# Tuning a minibinder against a PIN domain protein

The target is a PIN domain-containing protein from Bacteroidota.

Target sequence: MKDREIKVIFDTNVWISFLIGKSLSKLKHLISNGVVKIVTTDQLLLEIKKVSQREKLKKYFPPDSVNDLIDLLESIAVKVEISPTHFVSRDPKDNFLLDLIDYAKADFLVTGDKDLLELNPFKTAQIVTPSTFASVLERY

Starting binder: SSYSDDDLVAMFIAANGGDDSPEAIAKQIAEMRQQIRDFLDERFKVNGPAAKEKALAKKAKRQ

Folding the sequences together gives this model.
């Protein structure tokens, strides 16, 4: 029996992939059963918007769809304020995810980014792929 | 990131059986938006009648 919710950060592209793959219903189940708490920050929400506006992606993620996803996240997630304190990832724009782990005391960062995965574990968090995270959850 | 722009586009097209016509894209976008609405609707069912009343008032205000 788990005494508290697992605090989870999904990175920008994982959110986009959940929307494409129609995986939000499984996530809804985990949240409503008290298994998972989503953690985010303003910079992550801005990154979702920026990625979806790239030329190759714009016609697949029109502004209304992106705004719907952002509205969902603001409705269900705990939003944490962060400051830059970590500069370990080779991609400087991804360092804010490490800051979010530290400020939120997150249990997981779920990502496909190899640079972030190589840092596992980081502070309180395991840094894992979506498939590994799904396997972890099957034990609960 | 392991999901490049090309990877995400390929995932989108694959989710619709390889069909990248404007009609297929529009249908997939509508399904993605419905997925979000379904998520929010289920949350309000769990929170009971008071949350439903608040959501209905918000929806009427938008109109």
């Amino acid at each position: 029996m788990k005494d508290r919710e697992i605090k989870v950060i999904f990175d920008t592209n994982v959110w986009i992939s959940f929307l494409i793959g129609k995986s939000l219903s499984k996530l809804k189940h985990l949240i409503s059963n008290g298994v998972v708490k989503i953690v985010t920050t303003d910079q992550l929400l801005l990154e979702i918007k920026k990625v979806s506006q790239r030329e190759k992606l714009k016609k697949y993620f029109p502004p209304d769809s992106v705004n719907d996803l952002i509205d969902l996240l603001e409705s269900i997630a705990v939003k944490v304020e962060i400051s830059p304190t970590h500069f370990v990832s080779r991609d400087p724009k991804d360092n804010f995810l490490l800051d979010l782990i530290d400020y939120a005391k997150a249990d997981f960062l779920v990502t496909g980014d190899k640079d972030l995965l190589e840092l596992n574990p980081f502070k309180t968090a395991q840094i894992v792929t979506p498939s590994t995270f799904a396997s972890v959850l099957e034990r609960y | 990131s392991s999901y490049s722009d090309d990877d995400l586009v390929a995932m989108f097209i694959a989710a619709n059986g390889g069909d990248d016509s404007p009609e297929a894209i529009a249908k997939q976008i509508a399904e993605m938006r419905q997925q979000i609405r379904d998520f929010l609707d289920e949350r309000f069912k769990v929170n009971g009648p008071a949350a439903k009343e608040k959501a209905l008032a918000k929806k009427a205000k938008r109109q």

Every structure and change in binding described here is a computer prediction, not a laboratory measurement.

## 1. V9I

What happens to predicted binding when the binder takes the replacement V9I? It increases.

In the binder's first helix, V9 touches the target's Y60. Isoleucine, one carbon larger, keeps that contact and also reaches target K56 and L57, probably filling the space beside them more completely. This variant becomes the template, the best design so far and the base for further replacements.

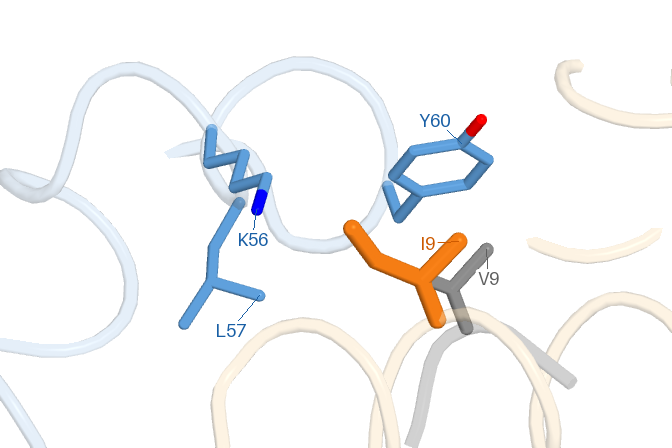
V9I beside target K56, L57 and Y60, with the old side chain in gray, the new one in orange and target residues in blue. Throughout, dashed lines are the polar contacts of just the one model drawn; some don't hold up in repeat predictions, and the text doesn't count them.

## 2. L8F

Does L8F reduce predicted binding? Yes, it does.

In the first helix, L8 rests against target N13, I16, L57 and F61. Phenylalanine trades F61 for I20, while the binder's M11 loses target I20 and its F12 loses target F61. The rigid ring seems to disturb its neighbours where leucine fits among them. The template keeps L8.

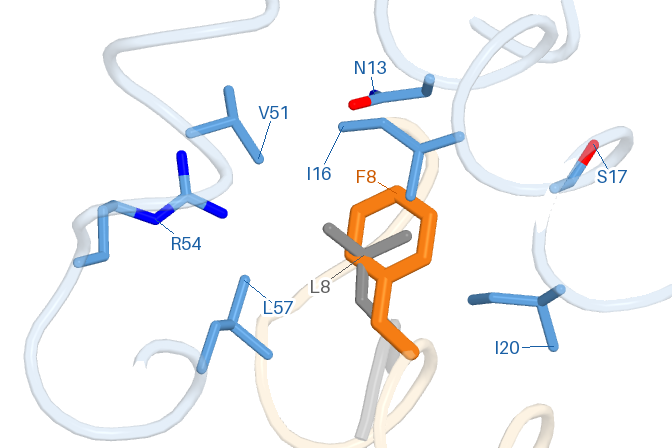
L8F among target N13, I16, I20 and L57.

## 3. R33P

Is R33P bad news for binding? Yes, predicted binding suffers badly.

From the binder's second helix, R33 forms salt bridges with target D64 and D68 and touches S65. Proline has no charge to offer those acids and cannot donate the backbone hydrogen bond a helix needs. Either could matter, but the variant cannot be placed reliably on the target, so its contacts are unknown. R33 stays.

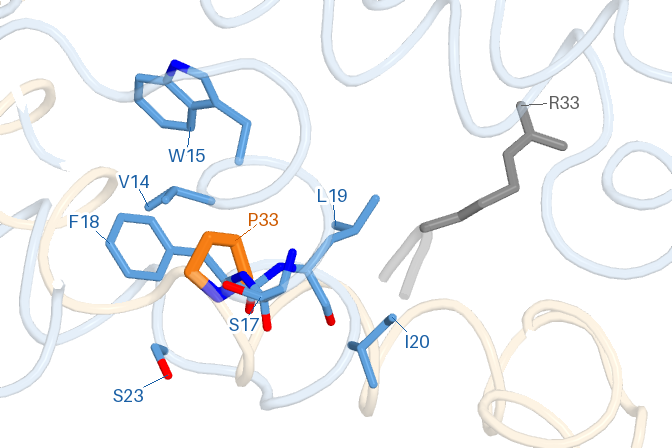
R33P laid onto the template's pose, with target W15, F18, L19 and I20.

## 4. S2F and F39L

Are S2F and F39L together good or bad for binding? Neither, as the prediction hardly moves.

In the binder's opening loop, S2 only grazes target D113, whereas F2 lies against G112. In the second helix, leucine preserves F39's contacts with target L24, K28 and L72, trades I76 for S25 and drops a backbone hydrogen bond to K28. Another sizeable hydrophobic residue appears adequate here, though the replacements could be offsetting each other. Neither is kept.

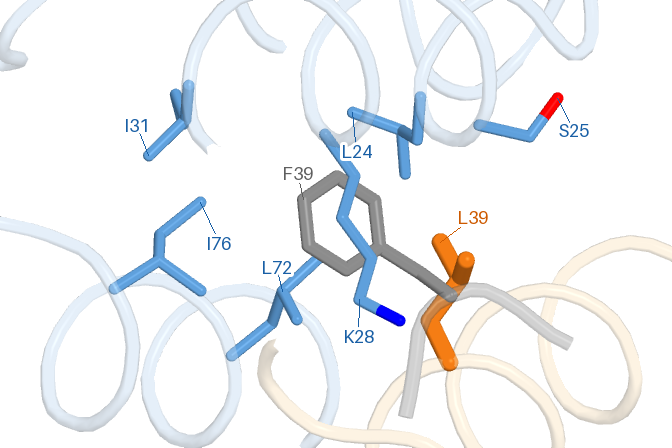
F39L with target L24, S25, K28, L72 and I76.

## 5. K45R and A55F

Is the variant with K45R and A55F an improvement over the template? Yes, it is predicted to bind better.

A55, in the binder's third helix, has no lasting contact with the target, but phenylalanine reaches target D71 and S75. The binder's R43 also gains hydrogen bonds to S75. Second-helix position 45 makes no steady contact as either lysine or arginine, so the new ring is the likelier contributor, although it is not tested alone. Both replacements enter the template.

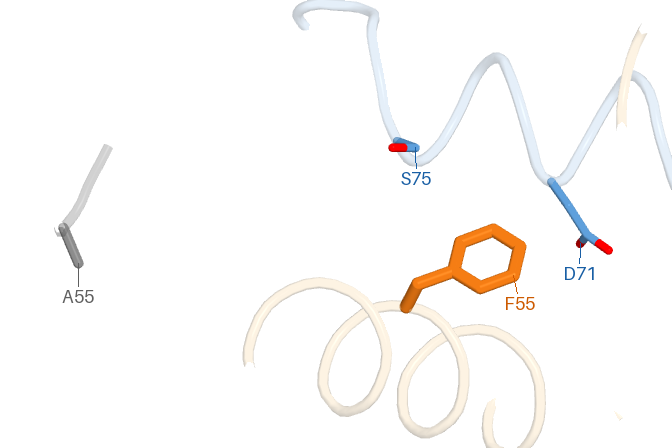
A55F beside target D71 and S75, with the old binder laid onto the new pose.

## 6. I29T and F39A

What happens to binding with I29T and F39A? It is predicted to fall sharply.

Both sit in the second helix. Threonine retains I29's contacts with target Y60 and P62, though it is more polar. Alanine at 39 still meets target K28 and L72 but loses L24 and I76. Uncovering that hydrophobic surface is a plausible cost, and T29 may add to it. The template stands.

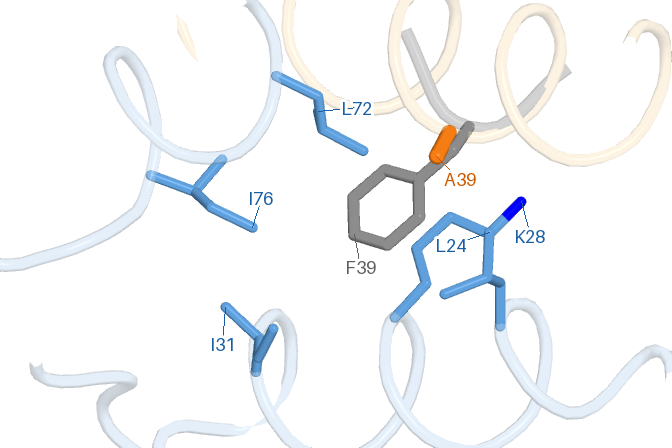
F39A with target L24, K28, L72 and I76.

## 7. S2L and R62T

Do S2L and R62T reduce binding? Yes, the modelled binding weakens.

Leucine shifts the opening loop's contact from target D113 to G112, adding a hydrogen bond between the backbones. In the third helix, R62 forms salt bridges with target D71 and E74, which short, neutral threonine gives up entirely. Leaving that acidic patch probably outweighs anything gained in the loop. Both replacements are dropped.

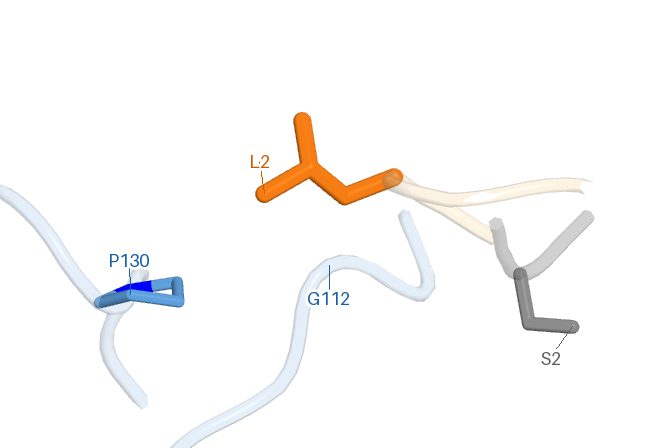
S2L near target G112 and P130, with the old binder laid onto the new pose.

## 8. R43Y and F55A

Are R43Y and F55A bad news for binding? No, the predicted effect is neutral.

In the second helix, tyrosine loses R43's hydrogen bonds to target S75 but stays against I76 and picks up S32, including a backbone hydrogen bond. In the third, alanine keeps target S75 and loses D71. New contacts, including binder F39 with target I31, may compensate for the missing ring, or F55 may matter little in this setting. The template is unchanged.

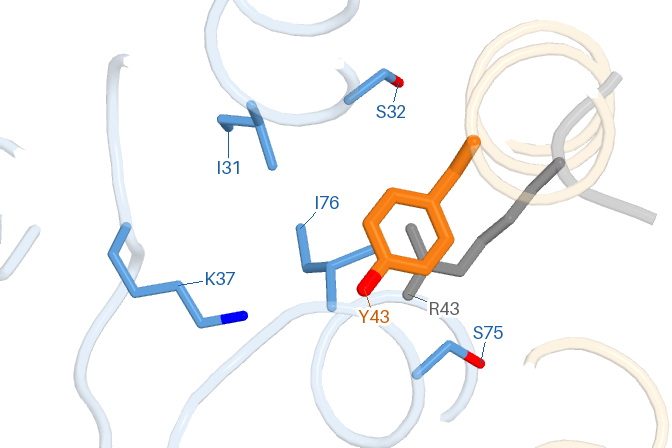
R43Y with target I31, S32, S75 and I76.

## 9. I9V and F55A

Is combining I9V with F55A good or bad for binding? Bad, by a large predicted margin.

Both restore starting residues. Valine in the first helix loses target L57, and alanine in the third loses D71 and S75. Variant 1 already favors isoleucine over valine, and loosening two separate parts of the interface may compound the cost. I9 and F55 remain.

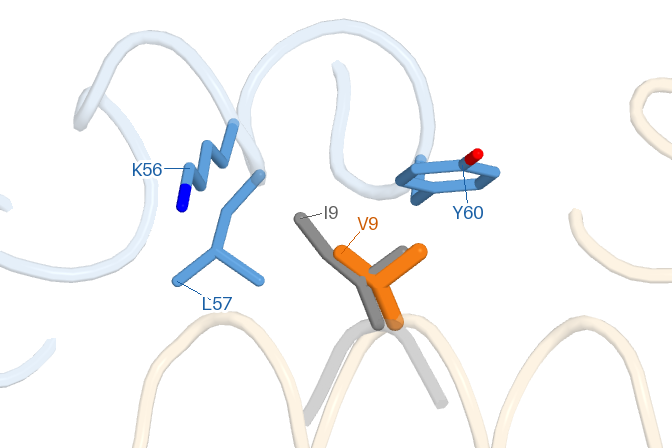
I9V beside target K56, L57 and Y60.

## 10. M11Q and I36K

Does the variant with M11Q and I36K improve on the template? No, it is a big step backward in predicted binding.

First-helix M11 lies against target S17 and I20, whereas glutamine only hydrogen-bonds to S17. Second-helix I36 nestles among target L19, D68, L69 and L72. Lysine loses L72 and makes no salt bridge with D68, so it probably leaves an unpaired charge among leucines. Either replacement could hurt, and neither is kept.

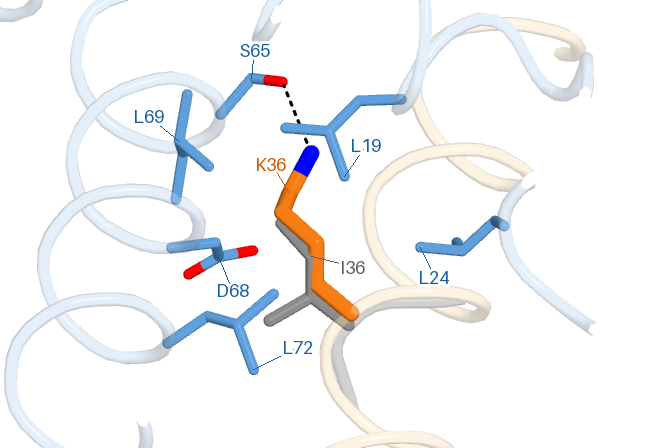
I36K among target L19, D68, L69 and L72.

## 11. E31L and L40A

What do E31L and L40A do to binding? They are predicted to increase it.

In the second helix, leucine gives up E31's salt bridge with target K22 and finds no steady partner, while A40 touches target L72 just as L40 does. The binder also shifts, bringing its Q35 against target F18 and its I36 against S65. A smaller residue at 40 may let the helix settle differently, but the local contacts do not explain the gain. Both replacements join the template.

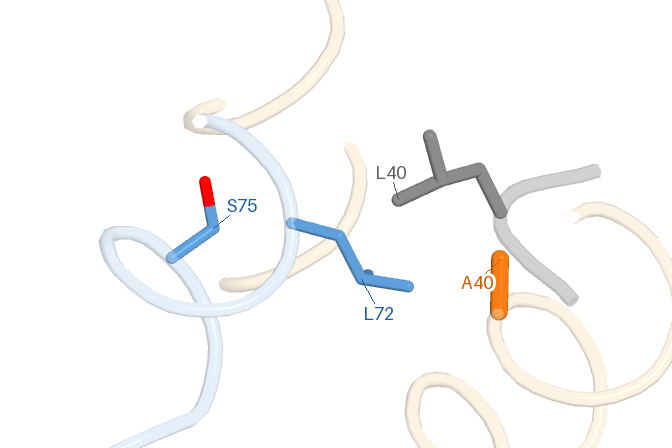
L40A next to target L72 and S75.

## 12. Y3K and A14K

Do Y3K and A14K reduce binding? No, predicted binding holds.

In the opening loop, lysine keeps Y3's contact with target N13 and adds a backbone hydrogen bond to it, suggesting that the aromatic ring is dispensable. First-helix position 14 has no stable target contact before or after. With nothing clearly gained, the template stays.

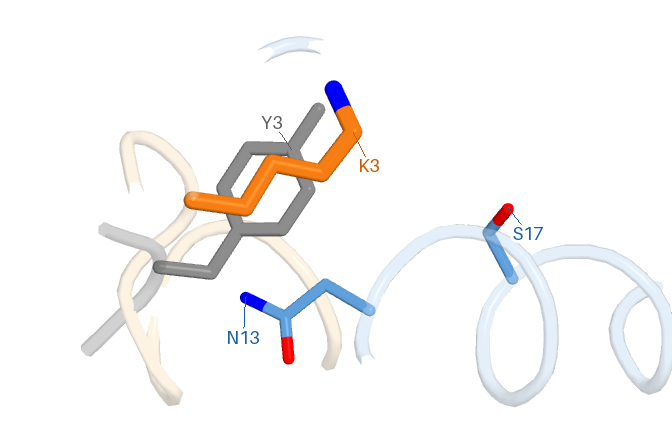
Y3K beside target N13 and S17.

## 13. R43Y and N47H

Are R43Y and N47H bad news for binding? Yes, it is predicted to suffer greatly.

In the shifted template, second-helix R43 hydrogen-bonds to the target backbone at I31, N33 and V36. Tyrosine touches I31 and I76 but makes none of these bonds. A turn along, histidine swaps N47's bond to the backbone of target I76 for one to S32.

R43Y is tolerated in variant 8, before arginine has this network, so the new pose may make it harder to replace. N47H could also be responsible. Neither is adopted.

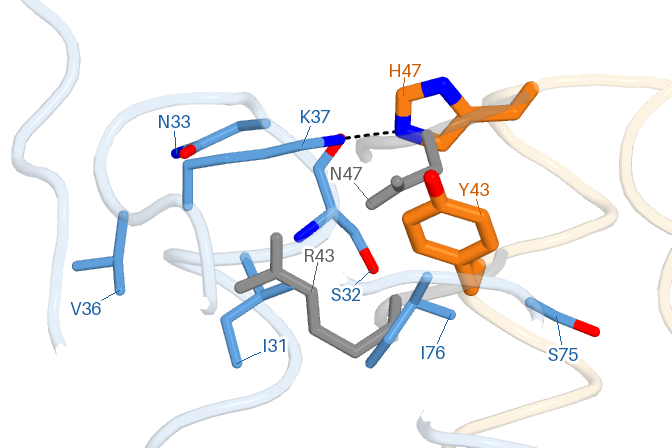
R43Y and N47H with target I31, S32, N33, V36 and I76.

## 14. F39D and R43N

Are F39D and R43N good or bad for binding? Very bad, according to the prediction.

The binder's F39 now occupies a hydrophobic pocket lined by target W15, F18, I31, I38, L69, L72 and L73. Charged aspartate forms a salt bridge with target K28 and retains only L72 from that lining. Asparagine at 43 touches target I76 but loses arginine's bonds to the backbone, and the binder moves. The new salt bridge seems a poor exchange for these losses, and the variant is set aside.

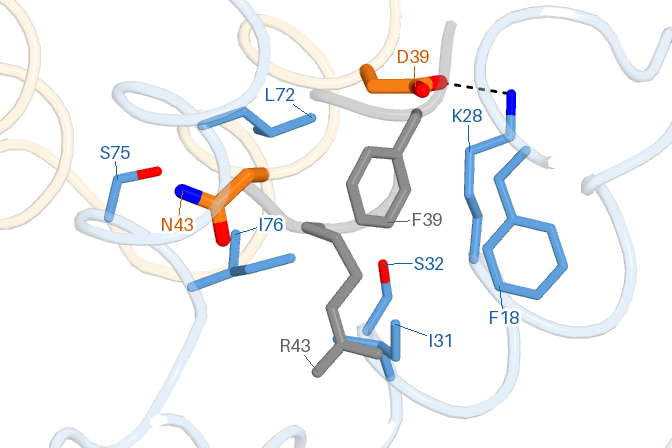
F39D and R43N with target F18, K28, I31, L72 and I76.

## 15. D6S and I29V

Is the variant with D6S and I29V better than the template? No, its predicted binding is on par.

Serine removes the first helix's salt bridge from D6 to target K56, while valine preserves I29's contact with target P62. Salt bridges exposed to water often contribute little, which may be the case here. Neither replacement is carried forward.

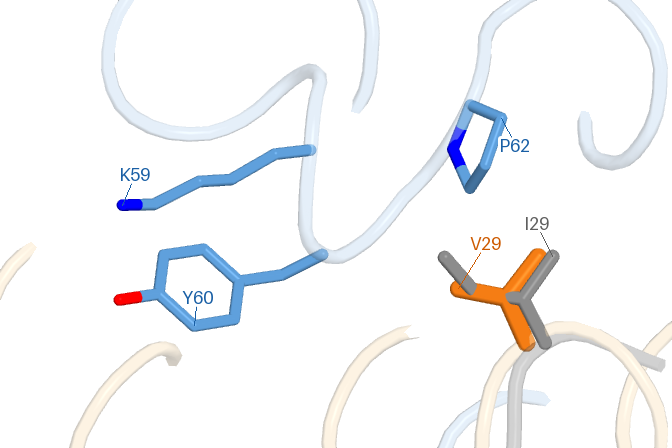
I29V near target K59, Y60 and P62.

## 16. I9V and F55A

What happens when I9V and F55A are made in the present template? Predicted binding drops steeply.

Valine keeps target Y60 but loses K56 and L57. F55 now lies against target D68, D71 and L72, with a backbone hydrogen bond to S75, and alanine retains none of this. The pose changes too. As in variant 9, shrinking both side chains appears to remove too much support, so the template keeps them.

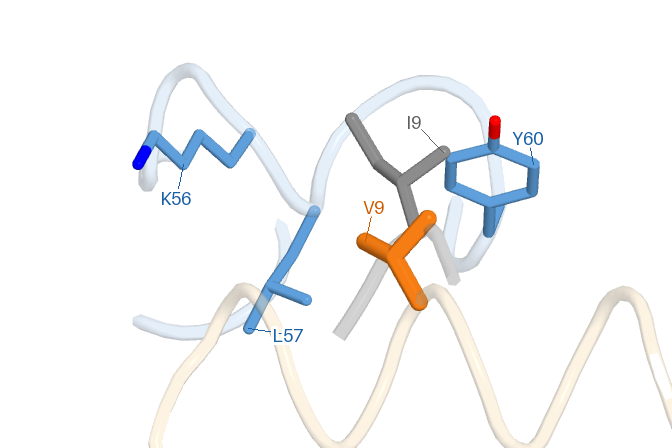
I9V with target K56, L57 and Y60.

## 17. D38G

Does D38G reduce binding? Yes, the predicted loss is large.

Second-helix D38 forms a salt bridge with target K28, which glycine scarcely brushes. The neighbouring F39 also loses target W15. Glycine's flexibility tends to destabilize helices, so the cost may reflect both the missing charge and looser support for F39. D38 stays.

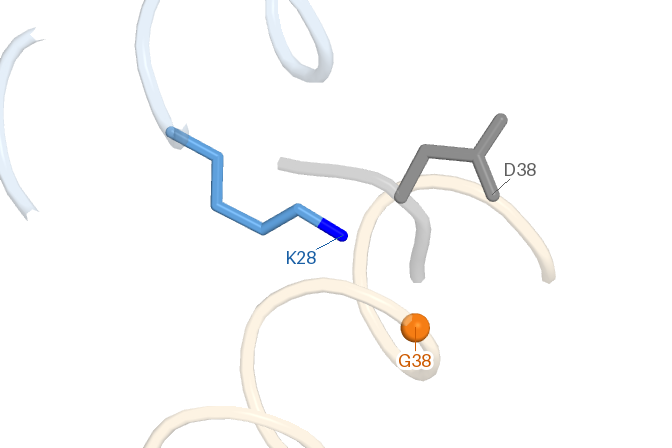
D38G beside target K28.

## What this target wants

The best design is variant 11, which carries V9I, E31L, L40A, K45R and A55F. Its interface is confidently modelled, and it is predicted to bind far better than the starting binder.

Final binder: SSYSDDDLIAMFIAANGGDDSPEAIAKQIALMRQQIRDFADERFRVNGPAAKEKFLAKKAKRQ

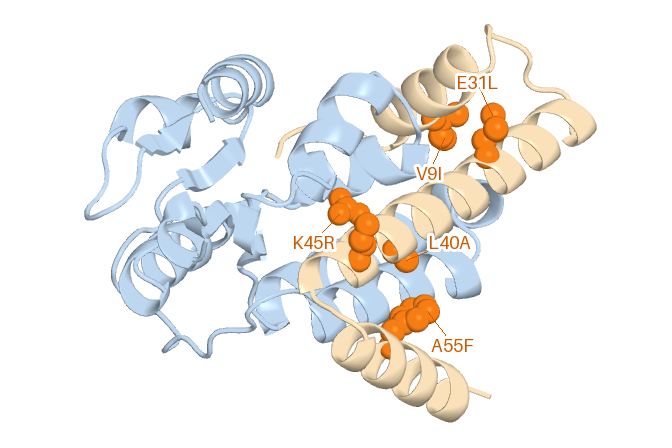
The final complex, with the target in pale blue, the binder in pale orange and side chains that differ from the start as orange spheres.

The predictions favor a hydrophobic centre with well-matched side chains. On the binder's first helix, that means leucine over phenylalanine at 8 and isoleucine over valine at 9, around target L57. On the second, they favor a large hydrophobic residue at 39 for the pocket around target F18 and L72, and probably a nonpolar one at 36. Alanine at 40 and phenylalanine at 55 belong to favored pairs, though neither is tested alone.

Around that centre, the predictions favor complementary polar residues: an acid at binder position 38 for target K28, R43 and N47 for the target's backbone, and a long positive side chain at 62 for the acidic patch around target D68 and D71. Binder positions 3, 6 and 14 appear more forgiving.

The changes to avoid are proline or glycine within the second helix, charged or polar groups on its hydrophobic face, and trimming positions 9 and 55 together. Because contacts change when the binder shifts, a replacement tolerated in one pose needs checking again in the next.